# Nanobody mutants against a TNT domain-containing protein

The target is a TNT domain-containing protein from Burkholderiaceae.

Target sequence: MAGFGASKTVDVVSEAANSTSTSTAIQTYWPPNSGFFTQPVNQTLEAGTVVSRYGGFYDASGNFVDYGNFVAPADIPYGMRALPPGTDASKPLSVYQVVTPIQNVPTGPASPWFGELGLGTQHQLPLTIQDYLDSGALQLLNRTNPTK

Starting nanobody (both chains numbered sequentially): QVQLQESGGGLVQPGGSLRLSCAASGFTSSDIVMGWFRQAPGKEREFVAASNESVGRTNYADSVKGRFTISTDNAKNTVYLQMNSLNSGDTAVYYCAAGDGRYGDMIILSDYNYWGQGTQVTVSS

Modelled complex:
């Protein structure tokens, strides 16, 4: 199956069929403000903090790789993360523990978006998950791969 | 309205170089990931290179690593792909794409929501 079959840009284009005024709210597919509902506040993620993320993939050699940088406290319900439809069915869920404190992490509630409640805390890490795994600042506790 | 427009494609001899450009407009500033993909005749579209400026990260497909360089000019809202040491395996339509770094893994095609129309690169001896 070709990976081009589902065009997410269709939703953005369909908004142009609205009332033609430039004051018409034209929604992009992605939430503004990096997905934060309010202005984020920088926090330190202290050692021992447990976070989780839907993301990452397995490369051709079977190694897990994740170049994303958003996590949430591990206990945040899926709907409060406000992720694109189908993310929980297509992306592994990884649970990490912070080993070395991570400084200057923008933190705040996720915007309601994609038809999801949002409002769960999200953290925008300064580097990628892979960078923190390589340095040892994050340690994998558990990974659940999506079912078939 | 978000738009991406590629340019810079063409015919080139093996060993030659090209620089592709992708002019982007209509984005709100944010954690935009810019990527290049390519599709050769009869093949699936494949990842080439991507850049996530918010984390200072670039990534390359193994087949182009060391030969291709992705870069950006934020003043012009433009992303470039410098392609050196081209060979016949690089012949393809090259697409610029944009996604959101919050969700994206940089190399996964379905994580990109905006696409250019493509520019043809042909490497022939």
């Amino acid at each position: 199956m070709a990976g081009f079959g589902a065009s997410k840009t269709v939703d953005v284009v369909s908004e142009a069929a609205n009332s033609t005024s430039t004051s018409t709210a034209i929604q992009t597919y992605w939430p503004p403000n990096s997905g934060f509902f309010t202005q984020p506040v920088n926090q330190t993620l202290e050692a021992g903090t447990v976070v989780s993320r839907y993301g990452g993939f397995y490369d051709a050699s079977g190694n897990f790789v994740d170049y994303g940088n958003f996590v949430a406290p591990a206990d945040i319900p899926y709907g409060m993360r406000a992720l694109p439809p189908g993310t929980d069915a297509s992306k592994p869920l990884s649970v990490y523990q912070v080993v070395t404190p991570i400084q200057n992490v923008p933190t705040g509630p996720a915007s309601p978006w994609f038809g999801e409640l949002g409002l769960g805390t999200q953290h925008q890490l300064p580097l990628t998950i892979q960078d923190y795994l390589d340095s040892g600042a994050l340690q994998l506790l558990n990974r659940t791969n999506p079912t078939k | 309205q978000v738009q991406l427009q590629e340019s810079g494609g063409g015919l080139v001899q093996p060993g030659g170089s090209l620089r592709l450009s992708c002019a982007a407009s209509g984005f709100t500033s944010s954690d935009i990931v810019m990527g290049w993909f390519r599709q050769a005749p009869g093949k699936e579209r494949e990842f080439v290179a991507a850049s996530n400026e918010s984390v200072g990260r670039t990534n390359y497909a193994d087949s182009v690593k060391g030969r291709f360089t992705i870069s950006t000019d934020n003043a012009k809202n433009t992303v470039y792909l410098q392609m050196n040491s081209l060979n016949s395996g690089d012949t393809a339509v090259y697409y610029c794409a944009a996604g959101d770094g919050r969700y994206g893994d940089m190399i996964i095609l379905s994580d990109y929501n905006y696409w250019g129309q493509g520019t043809q690169v042909t490497v022939s001896s």

All structures and binding outcomes here are computer predictions, not measurements.

## Mutant 1: Y103F

The binder's Tyr103, in CDR3, packs against the target's Trp30, Pro31, Leu83, Pro84 and Phe114. Y103F is predicted to be binding-neutral, so the starting design remains the running best. The pose shifts, but phenylalanine keeps these partners, suggesting that this nonpolar patch needs the ring more than the hydroxyl.

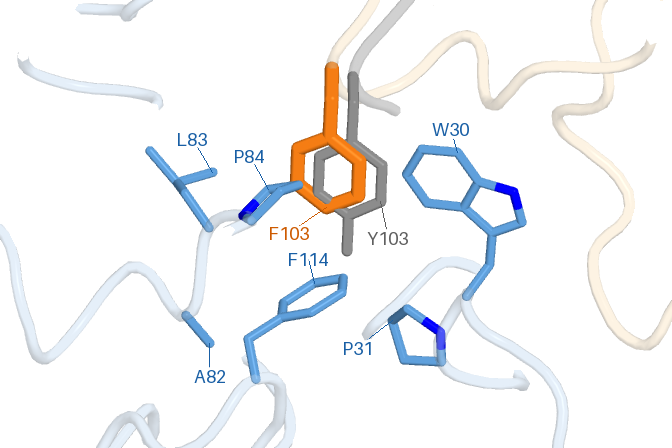
Y103F near the target's Trp30, Leu83 and Phe114, with the old side chain gray, the new one orange and target residues blue. Throughout, dashed lines are the polar contacts of just the one model drawn; the text counts only contacts that most of the models share.

## Mutant 2: S110R

The binder's Ser110, in CDR3, has no steady target contact. In the prediction, S110R seems not to matter for binding and is dropped. Arginine finds no lasting partner either, although the pose moves and the binder's Asn59 stops packing on the target's Tyr67.

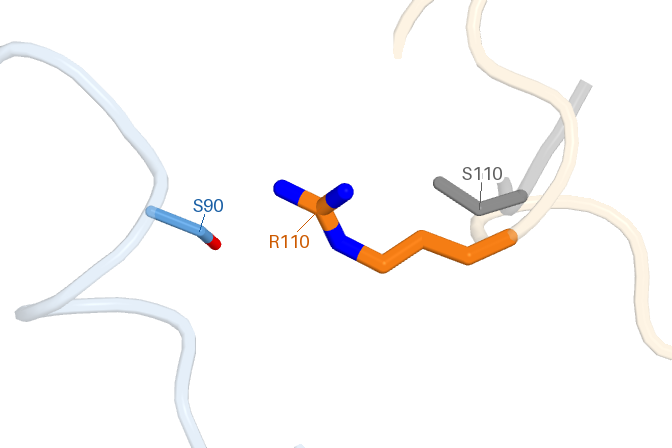
S110R beside the target's Ser90.

## Mutant 3: S30N

In CDR1, the binder's Ser30 makes no consistent contact. With S30N in place, predicted binding is about the same as for the running best, which stands. Asparagine also leaves the target unengaged, probably explaining the indifference.

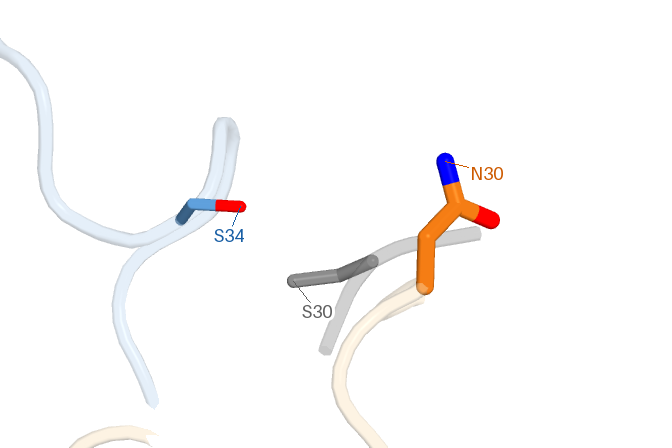
S30N beside the target's Ser34.

## Mutant 4: R102I

The binder's Arg102, in CDR3, packs on the target's Phe70 and hydrogen-bonds to Gln122 and the backbones of Arg81 and Ala82. Its own backbone bonds to the target's Arg53. R102I is a large predicted loss for binding and is rejected. No reliable pose emerges, plausibly because isoleucine's side chain cannot satisfy the polar groups lining this site.

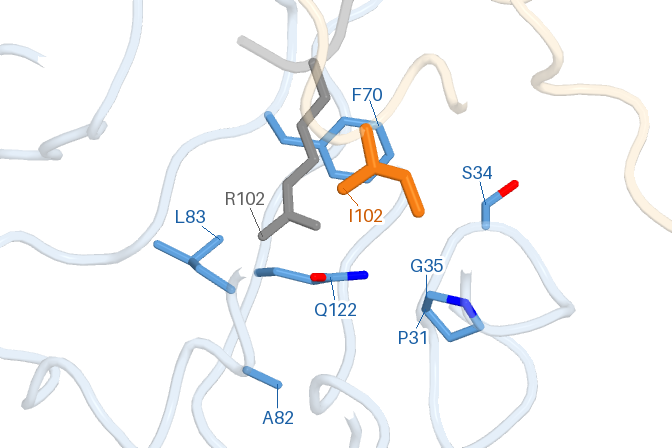
R102I among the target's Phe70, Ala82 and Gln122.

## Mutant 5: N113H

The binder's Asn113, in CDR3, rests on the target's Tyr29 and Trp30 and hydrogen-bonds to the latter. N113H seems to help modelled binding and becomes the running best. Histidine retains only the packing on Tyr29. Its ring may suit that aromatic neighbor, but the contacts alone do not explain the gain.

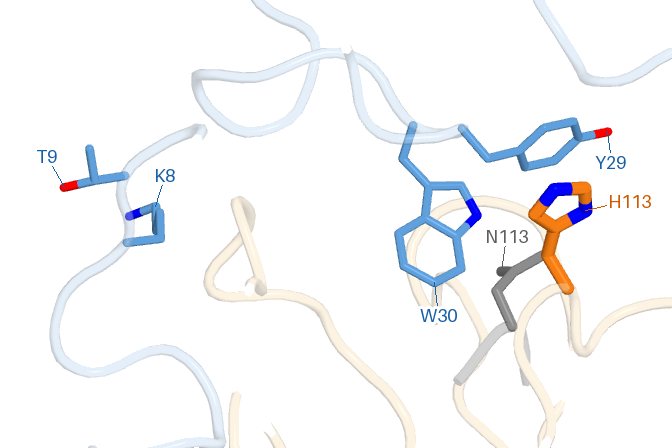
N113H beside the target's Tyr29 and Trp30.

## Mutant 6: R102L

In the running best, the binder's Arg102 lies against the target's Phe70 and bonds through its backbone to Arg53. With R102L in place, predicted binding is far weaker, so arginine stays. Leucine packs on the target's Pro31, Ser34 and Phe70 but makes no hydrogen bond. Together with isoleucine, it suggests that nonpolar packing is insufficient here.

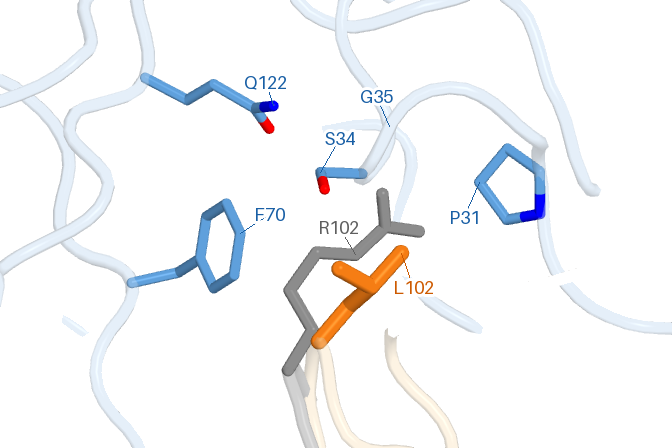
R102L among the target's Pro31, Ser34 and Phe70.

## Mutant 7: D105Q

The binder's Asp105, in CDR3, packs on the target's Gly56 and Phe57 and forms a salt bridge with Lys91. D105Q is computed to be binding-neutral and is not kept. Glutamine preserves the packing, also touches the target's Asp66, and hydrogen-bonds to it and to the Tyr67 backbone. The binder's Asn59 gains a bond to Tyr67 too. These additions may offset the lost salt bridge.

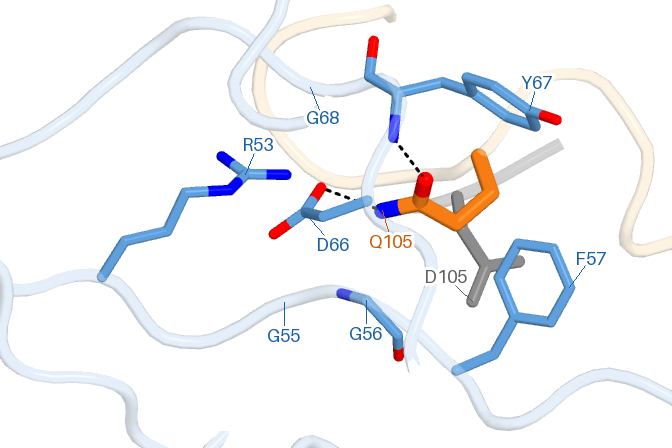
D105Q near the target's Phe57, Asp66 and Tyr67.

## Mutant 8: D31R

The binder's Asp31, in CDR1, touches and hydrogen-bonds to the target's Ser34. D31R seems to hurt predicted binding and is discarded. Arginine keeps the packing but loses the bond, and a new bond from the binder's Asp105 to the target's Tyr67 backbone does not compensate. A shorter polar side chain probably fits better beside this serine.

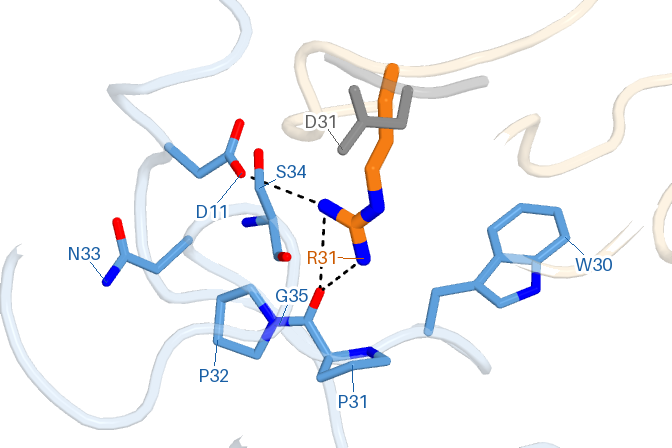
D31R beside the target's Pro32, Asn33 and Ser34.

## Mutant 9: T28N

The binder's Thr28, in CDR1, packs against and hydrogen-bonds to the target's own Thr28. With T28N in place, modelled binding matches that of the running best, which is retained. Asparagine holds no steady contact, so the threonine pairing appears dispensable.

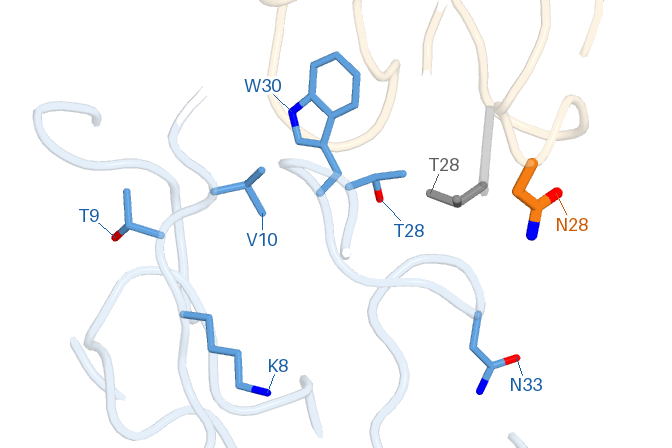
T28N near the target's Thr28, Trp30 and Asn33.

## Mutant 10: T28S

This replacement removes a methyl group from the same binder threonine, which touches and bonds to the target's Thr28. T28S is predicted to be binding-neutral and is set aside. Serine only grazes the target's Pro32, again suggesting that little depends on this side chain.

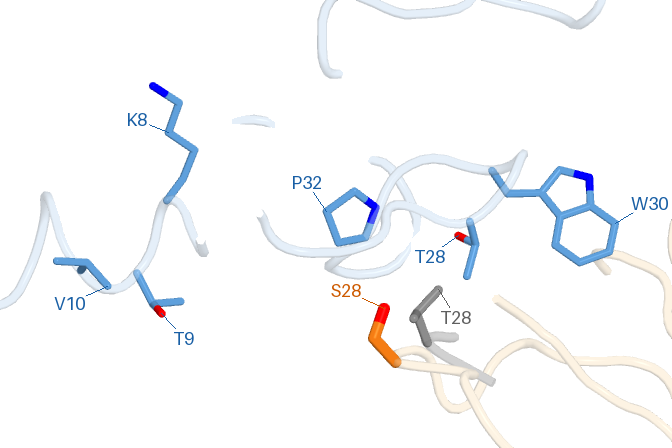
T28S near the target's Thr28 and Pro32.

## Mutant 11: E53W

The binder's Glu53, in CDR2, has no lasting target partner. E53W seems to hurt computed binding, so glutamate stays. Tryptophan finds no steady partner either. The binder's Val55 gains packing on the target's Leu127, while the binder's Ile32 loses the target's Trp30. The bulky ring may disturb neighboring loops, though the cause is uncertain.

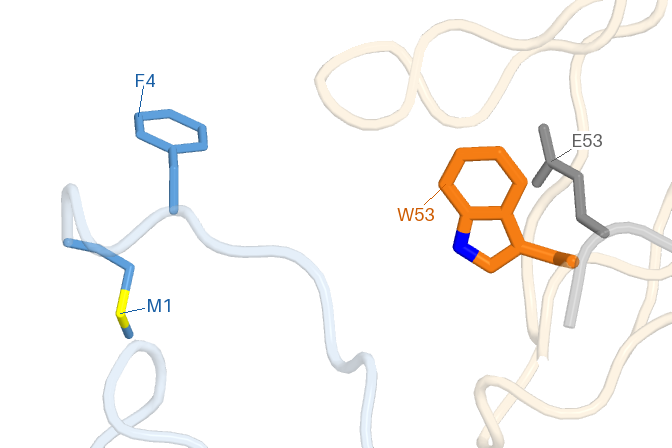
E53W near the target's Met1 and Phe4.

## Mutant 12: I107N

The binder's Ile107, in CDR3, packs on the target's Phe57. With I107N in place, predicted binding is stronger, making this the running best. Asparagine still rests on Phe57, and the pose shifts. The position evidently tolerates a polar amide, but no new contact accounts for the improvement.

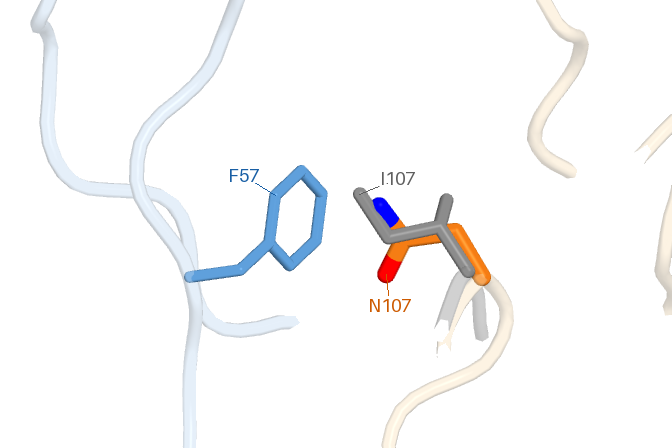
I107N beside the target's Phe57.

## Mutant 13: D31N+N52Y+G99L

The binder's Asp31 touches the target's Ser34 and hydrogen-bonds to it and Gln124. The binder's Asn52, in CDR2, has no steady contact, and its Gly99, in CDR3, brushes the target's Trp30. D31N+N52Y+G99L is a predicted gain for binding, and all three replacements carry forward.

The binder's Asn31 keeps both hydrogen bonds and now packs on the target's Phe70. The new Tyr52 bonds to the target's Asn69, and the new Leu99 packs on its Trp30. Elsewhere, the binder's Tyr103 gains packing on the target's Trp30, Pro31 and Leu83, while the binder's Arg102 loses its backbone bond to the target's Arg53. Broader contact probably helps, but no single replacement can be credited.

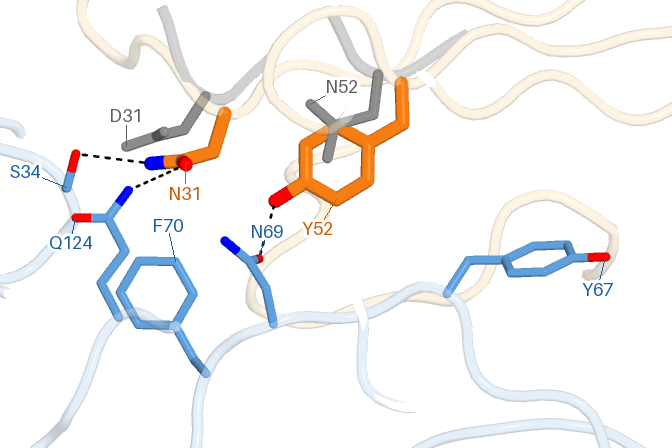
D31N and N52Y near the target's Ser34, Asn69, Phe70 and Gln124.

## Mutant 14: G101Y+Y103K+N107D

In the binder's CDR3, Gly101 has no steady contact, Tyr103 covers the target's Trp30, Pro31, Leu83, Pro84 and Phe114, and Asn107 touches the target's Phe57. G101Y+Y103K+N107D seems to hurt predicted binding severely and is rejected. The pose is too uncertain to assign contacts. Putting charges against nonpolar surfaces could be costly, as could crowding the loop at glycine, but these effects cannot be separated.

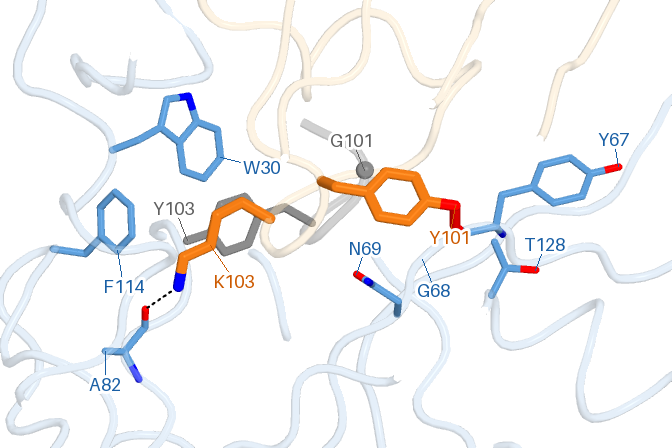
G101Y and Y103K near the target's Trp30, Tyr67 and Phe114.

## Mutant 15: T28I

The binder's Thr28 now only skims the target's Thr28 and Pro32. With T28I in place, expected binding is about the same, and the running best stands. Isoleucine makes no steady contact, although the binder's neighboring Phe27 picks up both target residues. Position 28 appears tolerant of polar and nonpolar side chains alike.

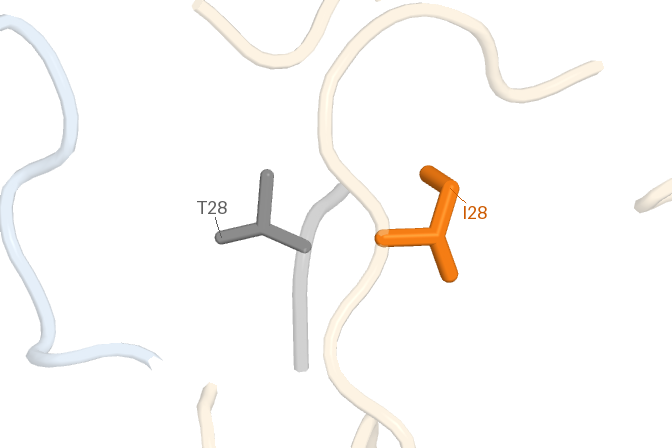
T28I, with the old binder laid onto the new pose and no target residue close enough to draw.

## Mutant 16: A98I

The binder's Ala98, at the start of CDR3, lightly touches the target's Trp30. A98I is a computed gain for binding and becomes the running best. Isoleucine's contact is just as faint. The binder's Phe27 gains packing on the target's Thr28, while the binder's Ile108 leaves the target's Phe57. The benefit may be indirect, perhaps through better support of the loops.

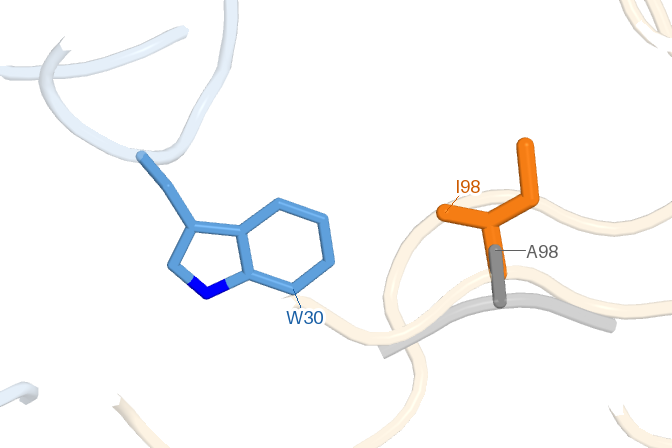
A98I beside the target's Trp30.

## Mutant 17: R102Q

The binder's Arg102 now packs on the target's Phe70 and hydrogen-bonds to Gln122 and the Arg81 backbone. R102Q seems not to matter for predicted binding and is not adopted. Glutamine keeps the Phe70 and Gln122 contacts and bonds to the target's Ser34 backbone instead. Although isoleucine and leucine were tried in earlier designs, the contrast suggests that hydrogen bonding matters more here than positive charge.

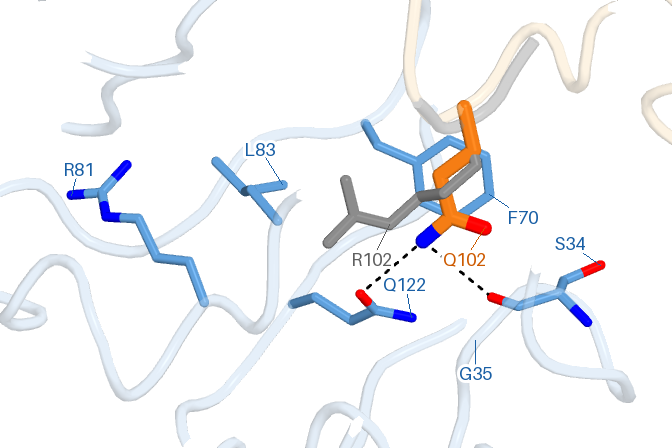
R102Q among the target's Ser34, Phe70 and Gln122.

## Mutant 18: Y103F

The binder's Tyr103 still sits against the target's Trp30, Pro31, Leu83, Pro84 and Phe114. With Y103F in place, predicted binding is about the same as for the running best, so tyrosine stays. Phenylalanine preserves that packing, though the binder's Phe27 loses the target's Thr28. The hydroxyl again appears optional.

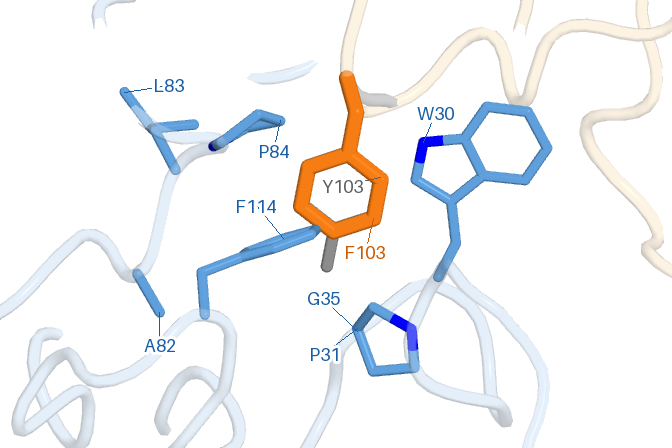
Y103F among the target's Trp30, Pro31, Leu83, Pro84 and Phe114.

## What the predictions favor

The best design overall is mutant 16, carrying D31N+N52Y+A98I+G99L+I107N+N113H. It has a confidently modelled interface and is predicted to bind far better than the starting nanobody.

Final sequence: QVQLQESGGGLVQPGGSLRLSCAASGFTSSNIVMGWFRQAPGKEREFVAASYESVGRTNYADSVKGRFTISTDNAKNTVYLQMNSLNSGDTAVYYCAILDGRYGDMNILSDYHYWGQGTQVTVSS

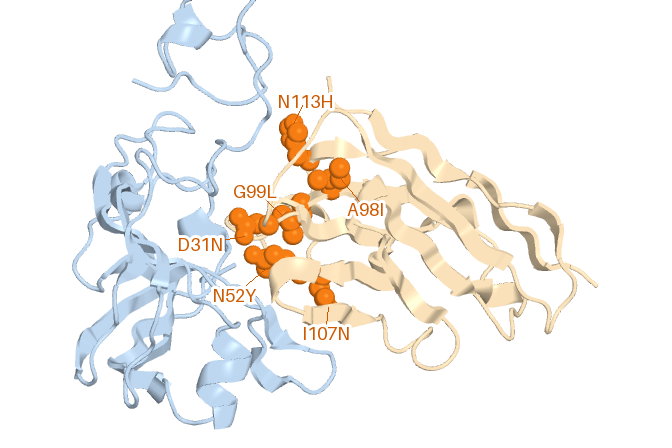
The final complex, with the target pale blue, the binder pale orange and side chains that differ from the start as orange spheres.

CDR3 carries most of the interface. The predictions favor a long, hydrogen-bonding side chain, arginine or glutamine, at binder position 102, facing the target's Phe70 and Gln122. At binder position 103, either tyrosine or phenylalanine suits the nonpolar patch. The binder's His113 and Tyr114 cover the target's Tyr29 and Trp30. Isoleucine at binder position 98 and asparagine at 107 are also favored, for less evident reasons.

Around this core, a short polar residue at binder position 31 bonds to the target's Ser34 and Gln124, with Asn31, Tyr52 and Leu99 supported only as a group. The binder's Asp105 pairs with the target's Arg53 and Lys91, though glutamine serves about as well. Salt bridges from the binder's Arg57 and Asp111 to the target's Asp131 and Lys91, respectively, remain untested.

The replacements tried at binder positions 28, 30 and 110 make little difference. The predictions argue against isoleucine or leucine at 102, arginine at 31, tryptophan at 53, and the combination G101Y+Y103K+N107D.